The target was a bacterial DUF4393 domain-containing protein.

Target sequence: MMTRAVNAALSPVEGLVWGVERIRDFVRERVASKLENVPPEDIQQPKPHIAVPAIEALRYTGTESDLAELYANLLATSMDKTTAYRAHPAFVDMIKNMSPDEAKLMGFFATNGNQPLITIKLVVNEQGGFHITHRHISLLAVKAGCEHPPLAANYLDNLARLGLIAIPDRYFTDEEVYTEIEDFPPIKKIREELGKRDGCRVEIDRLIVEVTDLGQQFIRACVMDKSSQARS

Starting binder sequence: MKPVTIRLKRQGGRLTVVVRIFDPDKITTHEAEFPESALDLVAAFLRKRGISEDNVQRVLEALRKLPDGREALTFARID

Predicted structure:
């Protein structure tokens, strides 16, 4: 009786062996597809400092398509002599520290560039004293198709911690990009409720989520599909 | 057409203008600082980087509105 219970508890661990073969097949299929337009003479073995950590990370990530796709892109980048210089060893660790929704956000930035966001403040005295009521509000997670849009600010914090984006104290000169956020019904309701407080006023800080130089390198190596990139 | 960003900062009576030009394989950065009264020099700096006259005027308007200590960003495209 006790032996059967122990064996049943170990059964999920035995499933990891199957995951290893499945990872190999996934890597071979996906990487080959991404290299389909690369001349065979330009194909090279990926450097161990890229390939070993990427394949090892895939064992823990499994077949999760958003993250597994980033690893496959990175491997493909490293296996083309003309692009291998773009494959930074640190990118594997960055992918390991991302969620699927954050990968969706990086894909959105790859297509759309820098994006607007706002912070809502409640100014509580004449000297300009204030507190932040809602930090880093945007429509990004909705537009990127994230599974958990309410976590958008947390996703941006993690991507910033990884050095892929920044939220500097700057604003777009085209104000219309901000009215879309400010007039979004849930956000508009928040602004209206805060505006009812006597002796206080609502202020909006208009900000930018910017892709960093490192974030641009990450996009080129890990996010953009190599088969859809022009060869020089 | 290449994407370009034009970053503007006003601080202590000085204007900083940074133009970044995005080529497929590199990013080129041009930075200059001007006295606050020297908007004609800002315009010349932008024209030298291929910025269209319409966008030059938008940058100058944005500079006139820019509060001290803040930054603003304008998008453009060049040939």
């Amino acid at each position: 009786m006790m032996t059967r219970a122990v064996n049943a508890a170990l059964s999920p661990v035995e499933g990891l062996v199957w995951g290893v073969e499945r990872i190999r097949d996934f890597v071979r299929e996906r990487v080959a597809s991404k290299l389909e337009n690369v001349p065979p003479e330009d194909i090279q073995q990926p450097k161990p400092h890229i390939a070993v950590p990427a394949i090892e990370a895939l064992r823990y990530t499994g077949t999760e398509s958003d993250l597994a796709e980033l690893y496959a892109n990175l491997l493909a980048t490293s296996m083309d002599k003309t692009t291998a210089y773009r494959a930074h060893p640190a990118f594997v660790d960055m992918i390991k520290n991302m969620s699927p929704d954050e990968a969706k956000l990086m894909g959105f930035f790859a297509t759309n560039g820098n994006q607007p966001l706002i912070t809502i403040k409640l100014v509580v005295n004449e000297q300009g004293g204030f507190h932040i009521t809602h930090r880093h509000i945007s429509l990004l997670a909705v537009k990127a198709g994230c599974e958990h849009p309410p976590l958008a600010a947390n996703y941006l914090d993690n991507l910033a911690r990884l050095g892929l984006i920044a939220i500097p104290d700057r604003y777009f000169t085209d104000e219309e990009v901000y009215t879309e956020i400010e007039d979004f019904p849930p956000i508009k309701k928040i602004r209206e409720e805060l505006g009812k407080r006597d002796g206080c006023r609502v202020e909006i800080d208009r900000l930018i989520v910017e892709v960093t130089d490192l974030g641009q390198q990450f996009i080129r190596a890990c996010v953009m599909d190599k088969s859809s990139q022009a060869r020089s | 057409m290449k994407p370009v960003t034009i970053r503007l900062k006003r601080q202590g009576g000085r204007l900083t203008v940074v133009v970044r030009i995005f080529d497929p394989d590199k990013i080129t950065t041009h930075e200059a600082e001007f006295p606050e009264s020297a908007l004609d020099l800002v315009a010349a700096f932008l024209r030298k980087r291929g910025i269209s006259e319409d966008n030059v005027q938008r940058v100058l308007e944005a500079l006139r509105k820019l509060p001290d200590g803040r930054e603003a960003l304008t998008f453009a495209r060049i040939d």

All structures and changes in binding described here were computed predictions, and none was checked by experiment.

The first design changed the binder's glutamate 71 to asparagine, in its fourth strand. Glu71 had rested against target Arg170, formed a salt bridge with it, and shared a backbone hydrogen bond with target Tyr171. Predicted binding was weaker, so the starting design remained the incumbent. No reliable bound structure emerged, but a shorter, uncharged asparagine presumably could not replace the attraction to the arginine.

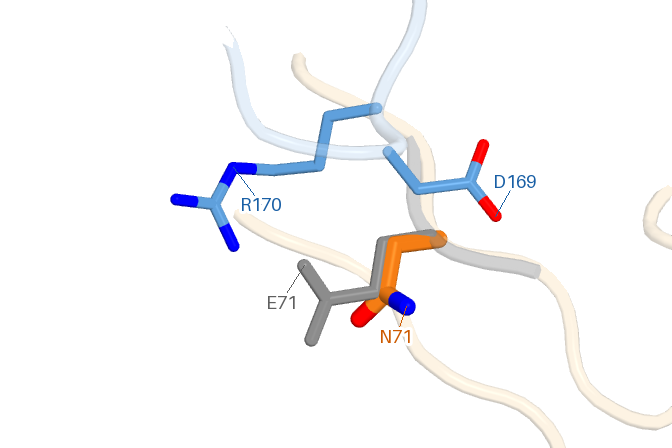
Glutamate 71 to asparagine, with the old side chain in gray, the new one in orange, and target Asp169 and Arg170 in blue. In every panel, a dashed line is a polar contact in that particular model; a bond that most other predictions lack is treated as absent in the text.

In a binder loop, the next mutation took leucine 66 to arginine. The leucine had leaned on target Tyr171. This change was expected to reduce affinity and was dropped. The binder could not be placed with confidence, leaving only the inference that a flexible, charged side chain suited the aromatic ring less well than a nonpolar one.

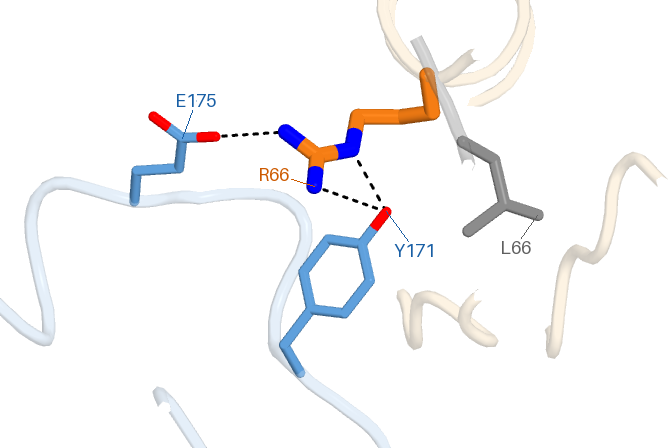
Leucine 66 to arginine, shown with target Tyr171 and Glu175.

Back on the fourth strand, a design changed leucine 73 to valine. Leu73 had touched target Phe172 and Ile208 while its backbone hydrogen-bonded to those of target Tyr171 and Thr173. The modelled interface improved, and this design became the incumbent. Valine kept all those contacts and added a backbone hydrogen bond to Thr173. Side chains that branch at the beta carbon favor an extended backbone, so valine may have steadied the strand against the target.

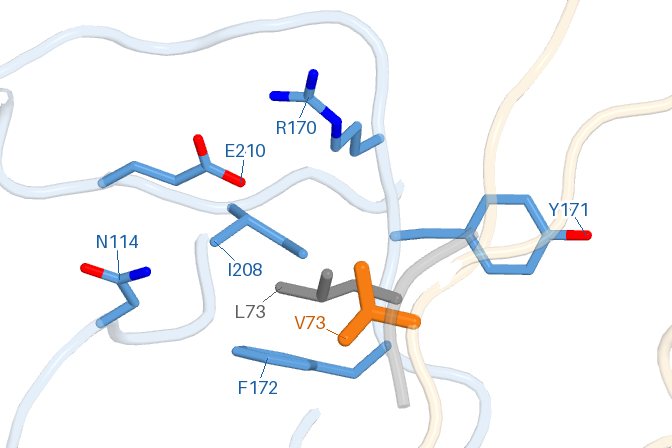
Leucine 73 to valine, among target residues including Tyr171, Phe172 and Ile208.

One position along came threonine 74 to histidine, replacing a residue that had hydrogen-bonded to target Thr173. The mutation was predicted to boost binding and was carried forward with Val73. Histidine preserved a hydrogen bond and also lay against Thr173, although binder Arg7 lost its packing with target Arg170. The ring probably helped by offering both polar atoms and a broader contact surface.

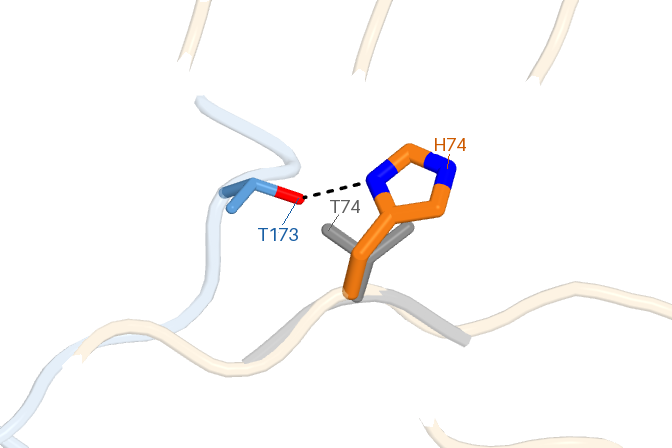
Threonine 74 to histidine, beside target Thr173.

The binder's third strand was the site of lysine 26 to glutamate. Lys26 had made no persistent contact with the target. The charge reversal was predicted to be about neutral, and the incumbent stood. Glutamate found no stable partner either, which suggested that charge mattered little at this position.

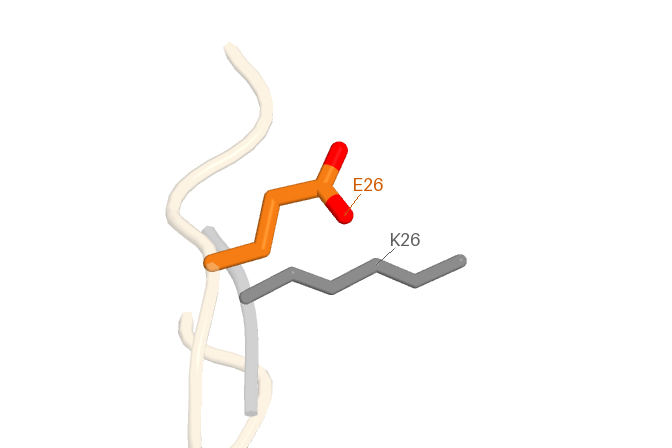
Lysine 26 to glutamate, with no target residue near enough to be drawn.

Another design converted histidine 74 to leucine, where the binder's ring had both touched and hydrogen-bonded to target Thr173. Predicted binding was much weaker, and histidine stayed. There was no dependable model of the complex to inspect. Leucine's side chain cannot form hydrogen bonds, which plausibly made it a poor partner for the polar threonine.

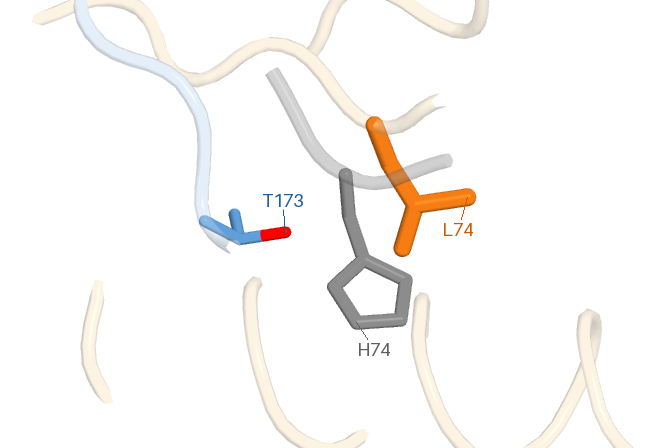
Histidine 74 to leucine, next to target Thr173.

On the same strand, alanine 72 to leucine altered a residue that had sat against target Tyr171. This was expected to reduce affinity sharply, and it was not kept. The bound arrangement was too uncertain to show why. One possibility was that the space beside the tyrosine fitted a methyl group, and that anything much larger pushed the paired backbones apart.

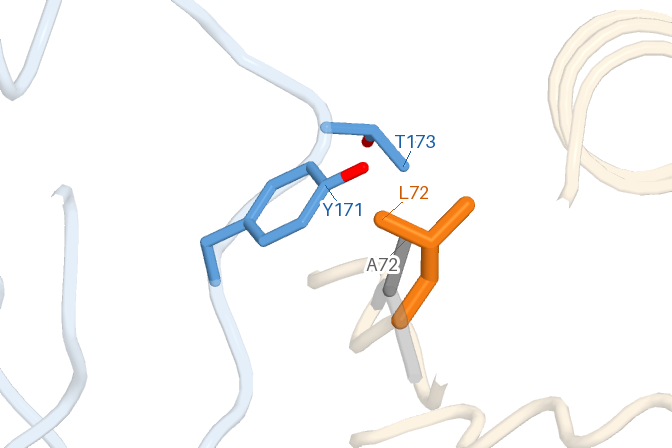
Alanine 72 to leucine, with target Tyr171 and Thr173.

The mutation of leucine 66 to lysine revisited the binder's loop contact with target Tyr171. The modelled interface deteriorated, leaving the incumbent in place. Lysine held no lasting contact with the target. Binder Lys65 also lost a salt bridge to target Glu175, and binder His74 stopped packing against target Thr173. New contacts from binder Arg7 and Arg70 to target Arg170, and from binder Arg20 to target Asp213, did not compensate. Together with the arginine result, this suggested that position 66 served best as a hydrophobic partner for the tyrosine.

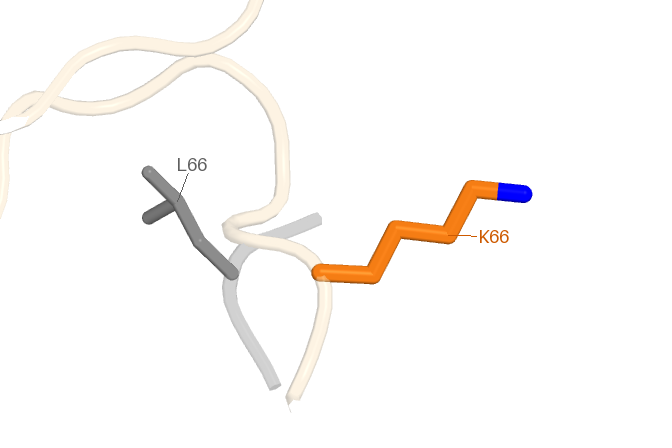
Leucine 66 to lysine, with the old binder laid onto the new pose and no target residue close enough to be drawn.

Next came arginine 70 to histidine, in the binder's fourth strand. In the incumbent, Arg70 had formed a salt bridge with target Asp169, lain against target Tyr171 and hydrogen-bonded to the backbone of target Arg206. The mutation was predicted to be strongly deleterious and was discarded. No trustworthy pose was obtained, but histidine, being shorter and mostly uncharged, was unlikely to reproduce those polar interactions.

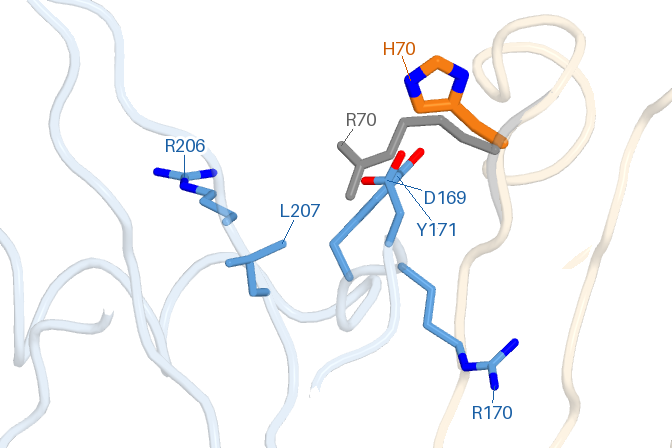
Arginine 70 to histidine, with target residues including Asp169, Tyr171 and Arg206.

The following design took valine 73 to phenylalanine. The valine had contacted target Phe172 and Ile208 and paired its backbone with target Tyr171 and Thr173. The modelled interface deteriorated greatly, so valine was retained. Phenylalanine kept the packing and backbone pairing and even reached target Arg170, as did binder Arg7, but the additional hydrogen bond to Thr173 disappeared. These contacts hardly explained so large a change, though the rigid ring may have fitted only with strain.

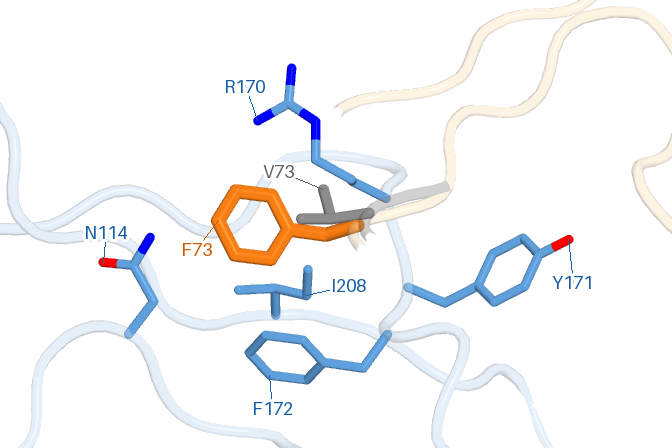
Valine 73 to phenylalanine, among target residues including Arg170, Phe172 and Ile208.

At the same site beside target Phe172 and Ile208, a design changed valine 73 to tyrosine. It was predicted to diminish binding severely and was set aside. This time the complex could not be modelled with any certainty. The two aromatic results together suggested that the site accommodated bulky rings poorly.

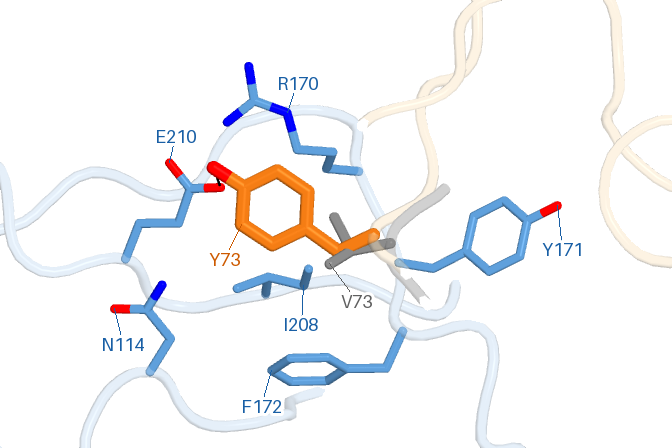
Valine 73 to tyrosine, with target residues including Asn114, Phe172, Ile208 and Glu210.

Valine 73 to asparagine then replaced the same nonpolar contact with a small amide. Predicted binding was far weaker, and the incumbent was unchanged. With no reliable structure, the cause remained uncertain, but bulk was an unlikely explanation. Asparagine may have put polar atoms against target Phe172 and Ile208 without reaching a hydrogen-bonding partner, and it also tends to favor strands less than valine does.

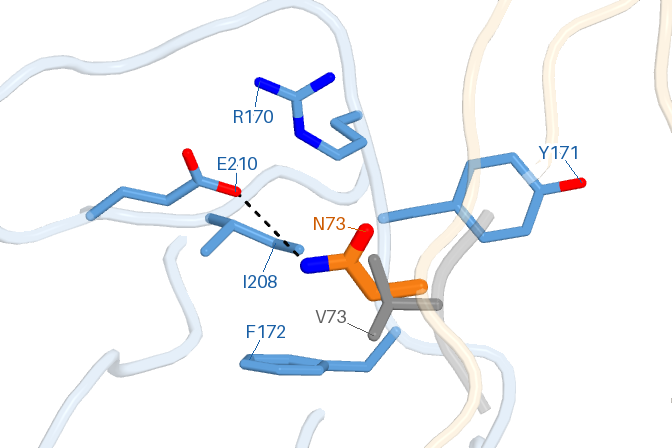
Valine 73 to asparagine, with target residues including Arg170, Phe172 and Ile208.

With histidine 74 to tyrosine, a different ring replaced the one that had touched and hydrogen-bonded to target Thr173. The mutation was expected to reduce affinity and was not adopted. Tyrosine still lay against Thr173 but made no hydrogen bond. Binder Lys65 lost its salt bridge to target Glu175, while binder Arg20 gained one to target Asp213, and binder Arg7 and Val73 met target Arg170. As with leucine, the missing hydrogen bond was a likely cost, perhaps softened here by the ring's packing.

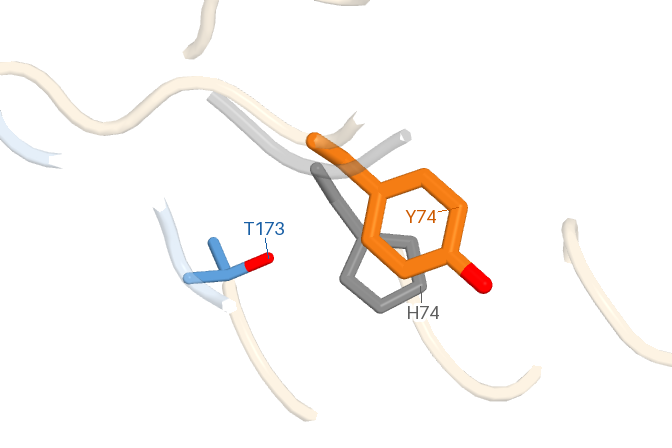
Histidine 74 to tyrosine, alongside target Thr173.

A further design changed arginine 70 to valine, at the binder position that had engaged target Asp169, Tyr171 and Arg206. The change was predicted to be deleterious, so arginine stayed. Valine kept only the Tyr171 contact, although binder Glu71 gained a backbone hydrogen bond to target Asp169 and binder Val73 touched target Arg170. Losing arginine's charge and reach probably hurt both replacements at this position, and valine's preference for strands may explain why it fared less badly than histidine.

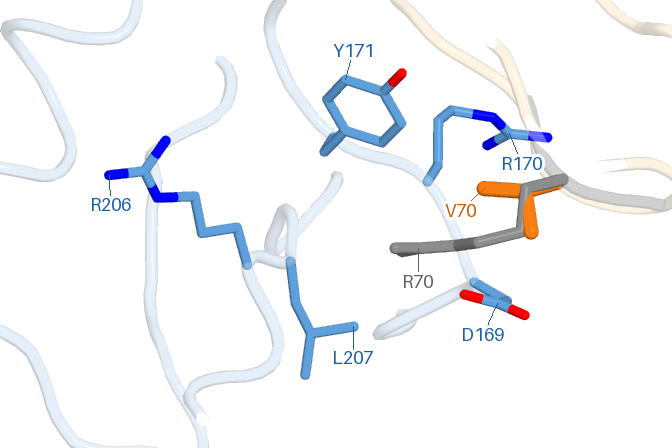
Arginine 70 to valine, with target residues including Asp169, Tyr171 and Arg206.

Valine 73 to glutamate put a charge where the binder had met target Phe172 and Ile208. The mutation was expected to enhance affinity, and this design became the incumbent. Glutamate retained that packing and the backbone pairing, though not valine's additional bond to target Thr173. It also hydrogen-bonded to target Asn114 and lay against target Arg170, forming a salt bridge. Its charge came close to that of target Glu210, but binder Arg7 gained a salt bridge to Glu210, possibly easing the repulsion. Arg7 also regained its packing with Arg170, and binder Arg20 paired with target Asp213. Unlike asparagine, glutamate was apparently long enough to lay its methylene groups on the nonpolar patch and deliver its tip to polar partners beyond.

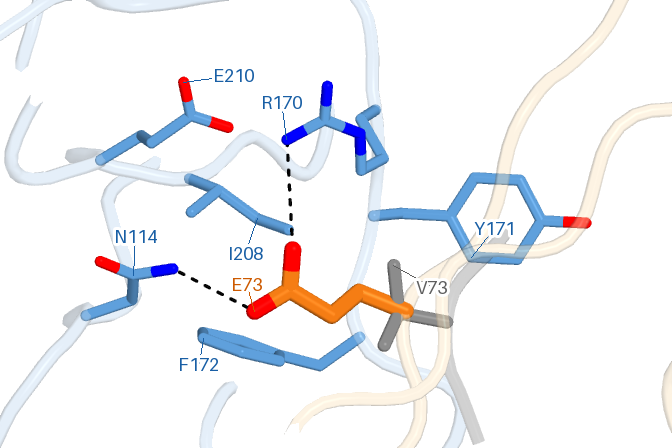
Valine 73 to glutamate, among target residues including Asn114, Arg170, Phe172, Ile208 and Glu210.

The best design overall carried leucine 73 to glutamate and threonine 74 to histidine, and its predicted binding was far stronger than that of the start.

Final binder sequence: MKPVTIRLKRQGGRLTVVVRIFDPDKITTHEAEFPESALDLVAAFLRKRGISEDNVQRVLEALRKLPDGREAEHFARID

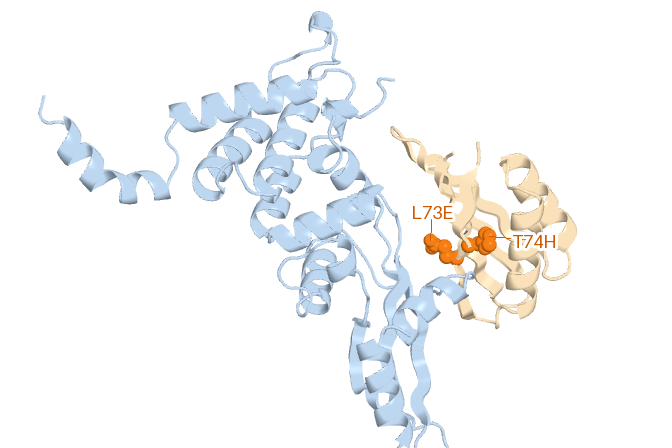
The whole final complex, with the target in pale blue, the binder in pale orange, and the side chains that differ from the start as orange spheres.

The predictions favored a binder whose fourth strand ran along the target loop from Asp169 to Thr173, held by backbone hydrogen bonds. On that strand they preferred arginine at 70 and glutamate at 71, complementing target Asp169 and Arg170, with a small alanine at 72 joining the hydrophobic binder Leu66 against target Tyr171. Position 73 did best with glutamate, which combined packing on target Phe172 and Ile208 with polar bonds to target Arg170 and Asn114, and next best with compact valine. Position 74 favored histidine, able both to touch and to hydrogen-bond to target Thr173. Binder Arg7, Arg20, Phe22, Ile27 and Ala62 also contacted the target in the final model, but their importance went untested.

The changes to avoid, according to the same predictions, were removing the charges at 70 and 71, adding bulk at 72, putting a positive charge at 66, placing an aromatic ring or a short amide at 73, and giving up the hydrogen bond at 74.